Researcher: The target is a type II toxin-antitoxin system RelE/ParE family toxin from Motilimonas.

Target sequence: MNQEVRIEYTETFEQLTNNLISFMAHHMEEDKAIEKILATIEHFEDLVKENPLAAPLSLTLLDLGIKTLREYKYNGLRILYKIKEQEMTTIQCSVIISQRQDIERVLVDHCILYK

Starting nanobody sequence: EVQLVESGGGLVQPGGSLRLSCAASGFTLMLLTLIGWVRRAPGKGEELVARVRVGFGKTYYADSVKGRFTISADISKNTAYLQMNSLRVEDTAVYYCARLRYGSFGDIPFDIWGQGTLVTVSS

Structure prediction before any mutation:
């Protein structure tokens, strides 16, 4: 029994997807990186459409005073999202990175945390 | 002012080919962007003909066009395409390019529509 859930990706998420491809291409073929990213996104989509609260709040971001972002970890990648409750439940995804990346540096570089 | 602008429609004989273009402006086609082609024939409802996740190349085709139509996208040109081969009279329709709202499963709403381009298949 599926509740209707909307998933949105911010422009920053799209930019970070490109950054992630470049990062991963240092140690795998670009086509393989793209396949891994898509598979992770599709697994995420399947999970959160059934349970928007499936991933816990990000402990790292809680320490920085950000109380709304949840962190989904799968297959060596992270997706940060928040839940917006308006007409319908909306999952707004703002960050995708490798678990090997410095999340604080990525957030600062892309004006997510500092601003 | 985000826009999708279709081009490439026209009159063609059965068995002919046309290539439709869908140029995006005011936003950039990115890896996760979903672009679809929807057609409306006279007296019929809307039919989703083809859909692509732009940067990943993952596609969907309606059974009515499988094997004849090919959807693609070129991020560097900010443009999506629909190659239509082996055209039939029943393919006559106004073809709209649309951006699909990402993540809605089953009932994917379009959030940006083009103005449409007419394709007429007639001898």
């Amino acid at each position: 029994m599926n509740q209707e859930v909307r998933i949105e990706y911010t422009e920053t998420f799209e930019q970070l997807t490109n950054n992630l491809i470049s990062f991963m291409a240092h140690h795998m073929e670009e086509d393989k990186a793209i396949e891994k990213i898509l598979a992770t996104i599709e697994h995420f989509e399947d999970l959160v459409k059934e349970n928007p609260l499936a991933a816990p709040l990000s402990l790292t971001l809680l320490d920085l005073g950000i109380k709304t972002l949840r962190e989904y970890k799968y297959n060596g990648l992270r997706i940060l999202y928040k839940i917006k409750e308006q007409e319908m439940t909306t999952i707004q995804c703002s960050v995708i990175i490798s678990q090997r990346q410095d999340i604080e540096r990525v957030l600062v570089d892309h004006c997510i945390l500092y601003k | 002012e985000v826009q999708l602008v279709e081009s490439g429609g026209g009159l063609v004989q059965p068995g002919g080919s046309l290539r439709l273009s869908c140029a995006a402006s005011g936003f950039t086609l990115m890896l996760l962007t979903l672009i679809g082609w929807v057609r409306r024939a006279p007296g019929k409802g809307e039919e989703l003909v083809a859909r692509v996740r732009v940067g990943f190349g993952k596609t969907y085709y309606a059974d009515s066009v499988k094997g004849r139509f090919t959807i693609s996208a070129d991020i560097s040109k900010n443009t999506a395409y629909l190659q239509m081969n082996s055209l039939r009279v029943e393919d006559t329709a106004v073809y709209y390019c649309a951006r699909l709202r990402y993540g809605s499963f089953g009932d994917i709403p379009f959030d940006i529509w083009g103005q449409g381009t007419l394709v007429t298949v007639s001898s």

Modeller: Every structure and outcome here is a computed prediction, and none has been checked by experiment.

Researcher: What do F56W in the binder's CDR2 and F105D in its CDR3 do?

Modeller: Together they are predicted to impair binding, so the start remains the running best. Neither design can be placed reliably on the target, which leaves no contacts to explain the loss.

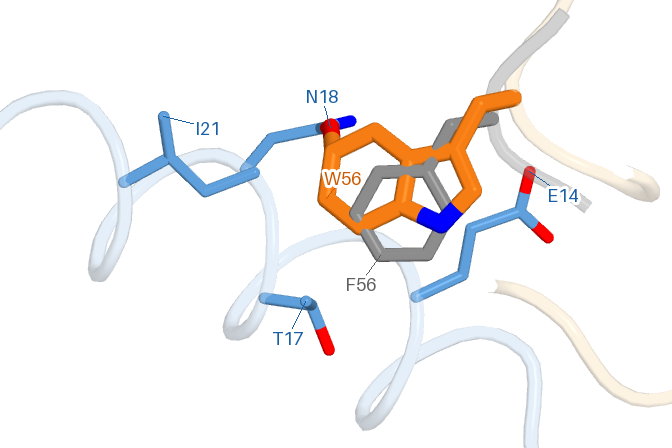
F56W near target Glu14, Thr17, Asn18 and Ile21, with the old binder laid onto the new pose, the old side chain gray, the new one orange and target residues blue. The close-ups each come from a single predicted structure, whose polar contacts are dashed; only those that persist from model to model count as bonds in the text.

Researcher: And R101Y with Y102S, both in CDR3?

Modeller: Predicted affinity rises, and this mutant becomes the running best. The binder now takes a defined position, with its Tyr101 against target Arg6 and its Ser102 against target Tyr9. Removing a positive charge near that arginine may help, as may reducing bulk beside the target's strand, but the effects cannot be separated.

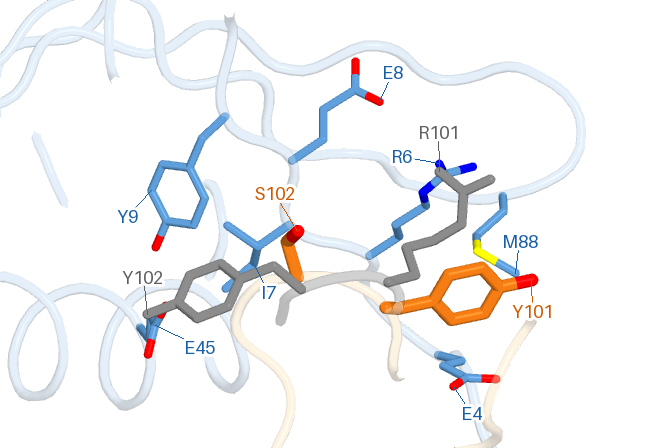
R101Y and Y102S beside target Glu4, Arg6, Ile7 and Tyr9.

Researcher: What about G103T, next along the loop?

Modeller: Predicted binding is essentially unchanged, so the glycine stays. Binder Gly103 has no consistent partner, and threonine only grazes target Glu45. Binder Asp111 gains a salt bridge to target Arg6, but binder Arg99 also approaches that arginine, so attraction and repulsion may cancel.

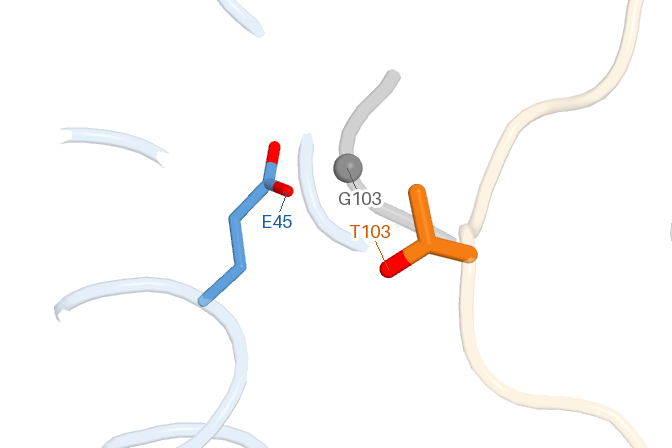
G103T near target Glu45, with the old binder laid onto the new pose.

Researcher: How does F56A with G103D fare?

Modeller: It brings a large predicted loss and is dropped. Binder Phe56 lies against target Ile34, Ile37 and Leu38, a hydrophobic helix face that alanine is probably too small to cover. Aspartate also adds charge and restricts a flexible position. The mutant has no dependable placement, and either change could be responsible.

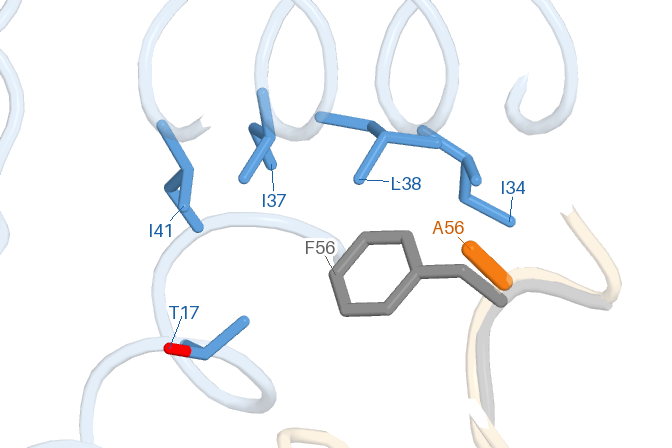
F56A laid onto the earlier pose, near target Ile34, Ile37, Leu38 and Ile41.

Researcher: What happens with S102V and F110L in CDR3?

Modeller: Predicted affinity rises sharply, and both changes enter the running best. Where serine touched target Tyr9, binder Val102 forms a backbone-to-backbone hydrogen bond with target Ile7 and rests against Ile7 and Glu45. Binder Ser104 now bonds to the backbone of target Val5 through its own backbone and its hydroxyl. Valine favors extended conformations, so it plausibly helps the loop pair with the target's strand. Binder position 110 has no lasting contact either way, though an indirect contribution is possible.

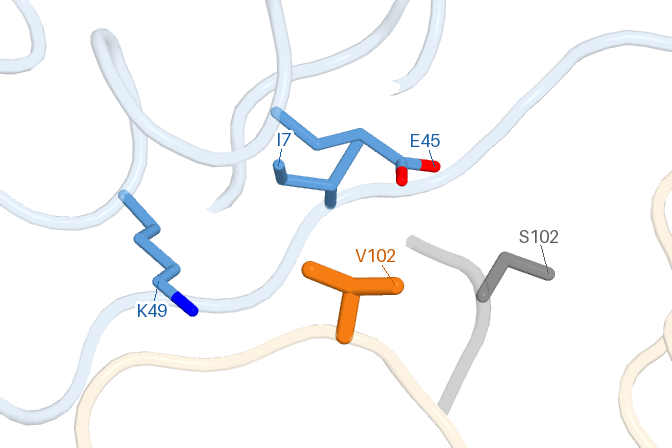
S102V beside target Ile7, Glu45 and Lys49, with the old binder laid onto the new pose.

Researcher: And L31V in CDR1 together with S104D?

Modeller: That mutant underperforms badly in silico. Binder Val31 keeps the backbone hydrogen bond to target Glu14 but loses leucine's contact with target Thr17. Binder Asp104 keeps backbone pairing with target Val5 but loses serine's side-chain bond and packing there. Aspartate cannot donate a hydrogen bond as a hydroxyl does, which may explain part of the loss.

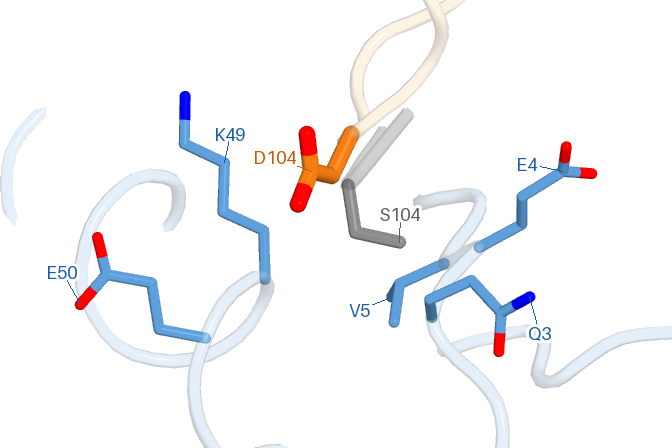
S104D near target Glu4, Val5, Lys49 and Glu50.

Researcher: What do G103A and F105V do?

Modeller: They leave predicted affinity about level and are not kept. Binder Gly103 only brushes target Val5, Arg6 and Lys49, whereas alanine meets target Glu4. Binder Phe105 lies against target Gln3 and Glu4, and valine retains only Glu4. These small shifts near the target's N-terminus appear tolerable.

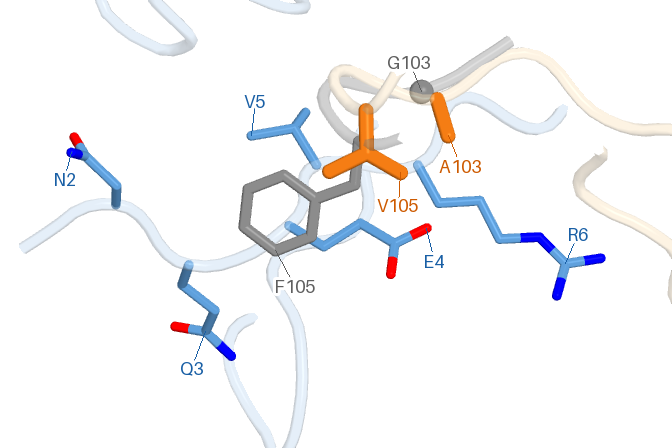
G103A and F105V beside target Gln3, Glu4, Val5 and Arg6.

Researcher: How about F56I with V102I?

Modeller: The pair is predicted to impair binding. Binder Ile102 reproduces valine's contacts with target Ile7 and Glu45, but binder Ile56 holds only target Leu38, giving up Ile34 and Ile37. That suggests the broad aromatic ring is missed, although extra bulk at 102 could also cost something.

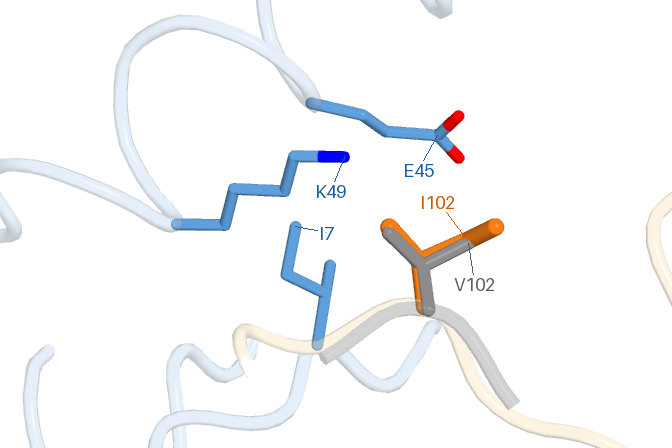
V102I beside target Ile7, Glu45 and Lys49.

Researcher: And L32N in CDR1 with F56P?

Modeller: Predicted affinity falls. Binder Leu32 nestles among target Tyr9, Phe13, Glu14 and Ile41, while the polar asparagine keeps only Ile41. Binder Pro56 reaches only target Ile34. Neighboring contacts rearrange, including a new salt bridge from binder Arg53 to target Glu42, but apparently cannot replace the lost hydrophobic packing.

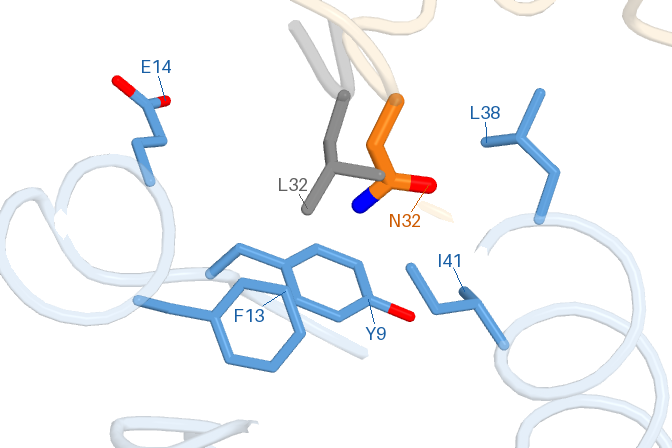
L32N among target Tyr9, Phe13, Glu14 and Ile41.

Researcher: What comes of R53N in CDR2 with F105H?

Modeller: A large predicted loss, with no trustworthy placement of the mutant. Binder Arg53 forms a salt bridge with target Glu45, which a short, neutral asparagine cannot make. That is a plausible cause, though histidine may also disturb the packing of binder Phe105 against target Gln3 and Glu4.

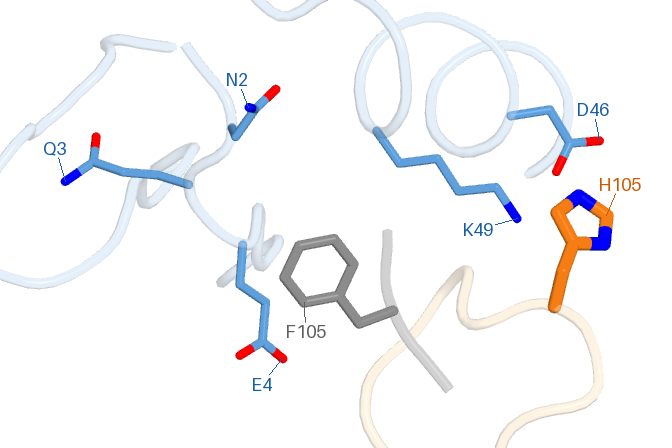
F105H laid onto the earlier pose, near target Asn2, Gln3 and Glu4.

Researcher: What does F105W do alone?

Modeller: It makes no clear difference in silico, so phenylalanine stays. The larger ring keeps contact with target Glu4 and loses Gln3, suggesting that extra aromatic surface has little to offer here.

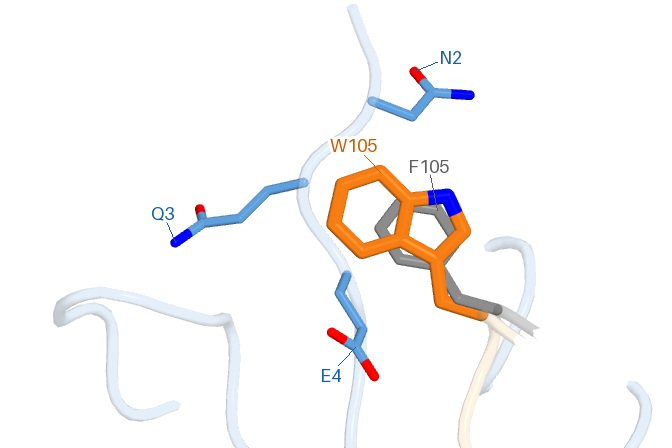
F105W beside target Asn2, Gln3 and Glu4.

Researcher: And F105W combined with L31E?

Modeller: Predicted affinity again holds steady, and neither change is kept. Binder Glu31 preserves the backbone bond to target Glu14 and touches target Asn18 in place of Thr17. Binder Trp105 now extends across target Asn2, Gln3 and Glu4, with no net benefit for the pair.

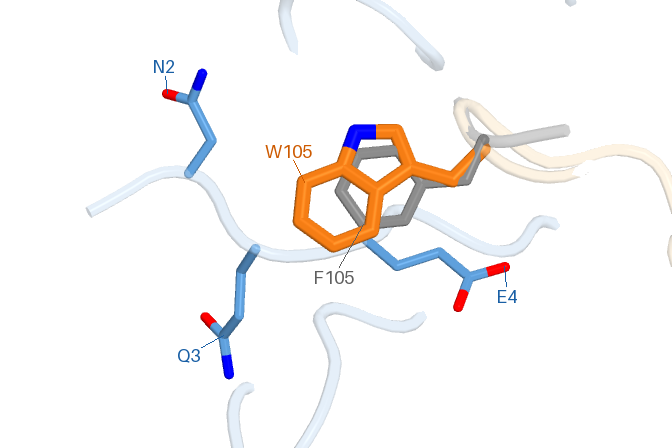
F105W in this double mutant, near target Asn2, Gln3 and Glu4.

Researcher: How does R53A with G103R do?

Modeller: It is predicted to impair binding severely, and the mutant finds no reliable position. Alanine removes the salt bridge to target Glu45, while the new arginine could crowd the loop and repel target Arg6 and Lys49. Either could account for the result.

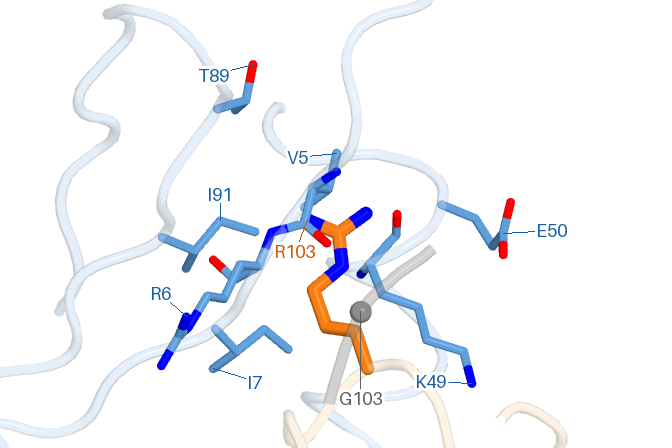
G103R laid onto the earlier pose, near target Val5, Arg6, Ile7 and Lys49.

Researcher: What about V102G by itself?

Modeller: It underperforms in silico. Glycine loses valine's backbone bond to target Ile7 and its packing against Ile7 and Glu45, merely skimming target Lys49. Binder Ser104 also loses its bonds to target Val5, and binder Phe56 slips off target Ile37. This single change shows that valine matters, probably by holding the loop in a shape suited to strand pairing.

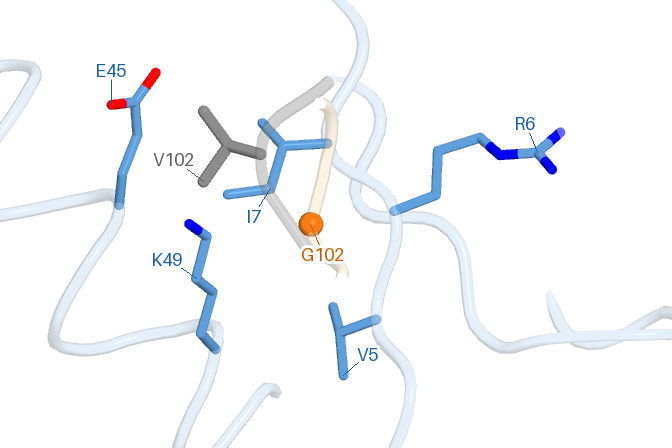
V102G near target Val5, Ile7, Glu45 and Lys49.

Researcher: And M30H in CDR1 with S104F?

Modeller: The result is a predicted loss. Binder Met30 simply rests against target Glu14, while histidine adds contact with target Thr17 and hydrogen bonds to Asn18 and the Glu14 backbone. However, binder Leu31 and Leu32 lose their own bonds to Glu14. Binder Phe104 keeps backbone pairing with target Val5 and reaches target Lys49 and Glu50, but lacks serine's hydroxyl bond. The new contacts seem worth less than those they displace.

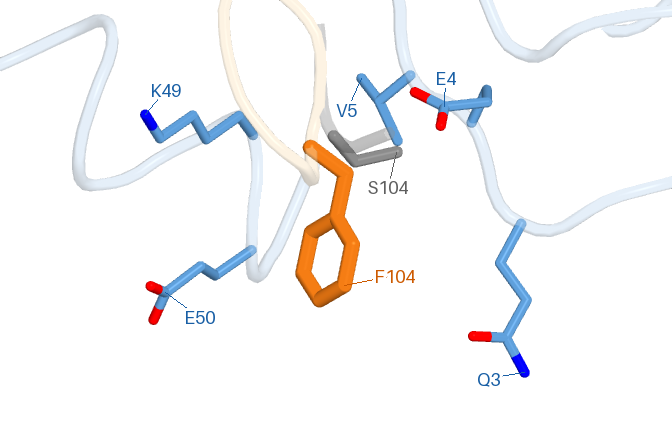
S104F beside target Val5, Lys49 and Glu50.

Researcher: What do L32I and R53N do together?

Modeller: Predicted affinity falls steeply, leaving no credible placement. Every mutant that removes binder Arg53 fares this way, which points to its salt bridge with target Glu45, though each carries another change. Here, isoleucine's different branching may also fit poorly in leucine's place by target Tyr9, Phe13 and Ile41.

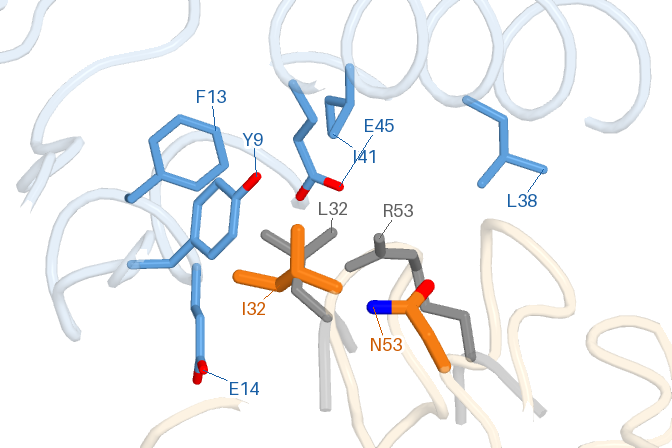
L32I and R53N with target Tyr9, Phe13, Ile41 and Glu45.

Researcher: What about L31W by itself?

Modeller: It is predicted to improve binding and joins the running best. Binder Trp31 keeps the backbone bond to target Glu14 and the contact with Thr17, then extends to target Asn18, Ile21 and Ile34 and hydrogen-bonds to Asn18. An indole offers both a broad nonpolar face and a hydrogen-bond donor, which seems to suit this mixed helical surface. Binder Phe56 also gains target Ile41, and binder Arg99 no longer sits close to target Arg6.

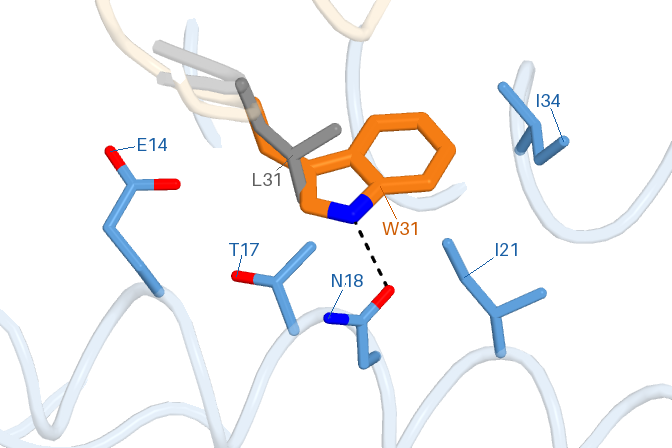
L31W among target Glu14, Thr17, Asn18, Ile21 and Ile34.

Researcher: How does K58F in CDR2 fare with Y101V?

Modeller: It gives a large predicted loss and cannot be placed with confidence. Binder Lys58 lies along target Leu38 and forms a salt bridge with Glu42, while binder Tyr101 hydrogen-bonds to target Glu4 and leans on Arg6. The replacements supply neither the charge nor the hydroxyl, so both may contribute.

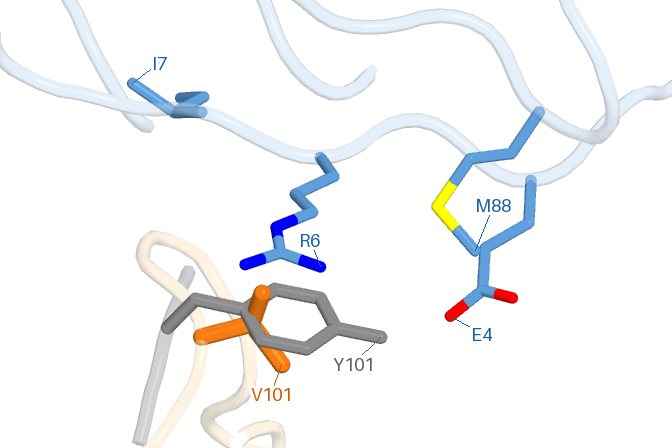
Y101V laid onto the earlier pose, near target Glu4, Arg6, Ile7 and Met88.

Researcher: And W31L with F105R?

Modeller: Predicted affinity falls, so the running best stands. Binder Leu31 still contacts target Glu14, Thr17 and Asn18, but loses Ile21, Ile34 and the hydrogen bond to Asn18. Binder Arg105 gives up target Gln3 and gains a salt bridge with Glu4. Given the effect of L31W alone, losing tryptophan is the likely cause, and the new bridge does not make up for it.

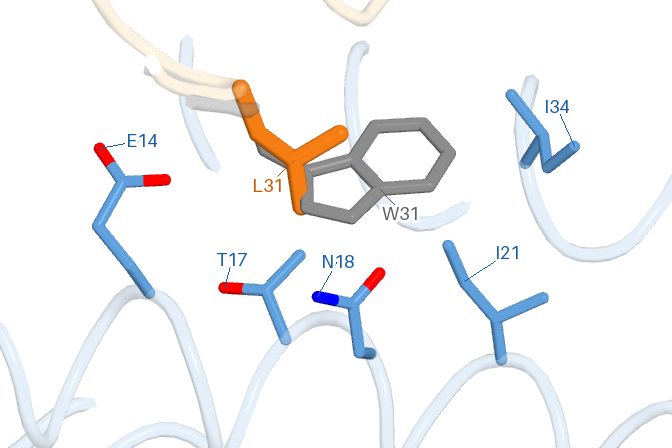
W31L beside target Glu14, Thr17, Asn18, Ile21 and Ile34.

Researcher: Which design comes out best overall?

Modeller: The one carrying L31W, R101Y, Y102V and F110L, which far outperforms the start in silico and has a confidently modelled interface.

Final sequence: EVQLVESGGGLVQPGGSLRLSCAASGFTLMWLTLIGWVRRAPGKGEELVARVRVGFGKTYYADSVKGRFTISADISKNTAYLQMNSLRVEDTAVYYCARLYVGSFGDIPLDIWGQGTLVTVSS

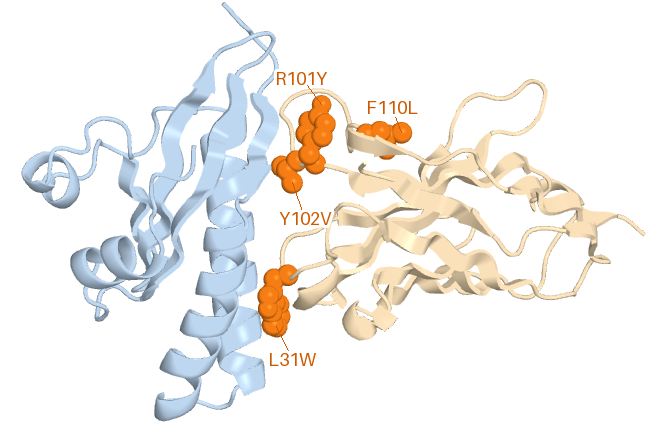
The whole final complex, with the target pale blue, the binder pale orange and side chains that differ from the start as orange spheres.

Researcher: What does this target want from a binder?

Modeller: The predictions favor hydrophobic cover for its helices. That means tryptophan at binder position 31 reaching target Asn18, Ile21 and Ile34, leucine at 32 by target Phe13 and Ile41, and phenylalanine at 56 across target Ile34, Ile37, Leu38 and Ile41. Alongside, they favor positive charges, with binder Arg53 and Lys58 facing target Glu45 and Glu42.

They also favor a CDR3 that pairs with the target's strand, using binder Val102 at target Ile7 and the small hydroxyl side chain of binder Ser104 at target Val5. Binder Tyr101 engages target Glu4 and Arg6, and binder Asp111 bridges to that arginine.

The predictions argue against glycine at binder position 102, shrinking 56, making 32 polar, removing the charges at 53 and 58, replacing Tyr101 or Ser104, and putting a charge at 103. Among the favored residues, only Trp31 and Val102 are backed by single changes, so the rest is inferred from paired changes and contacts. Small neutral residues at 103, and valine or tryptophan at 105, appear tolerated without a predicted gain.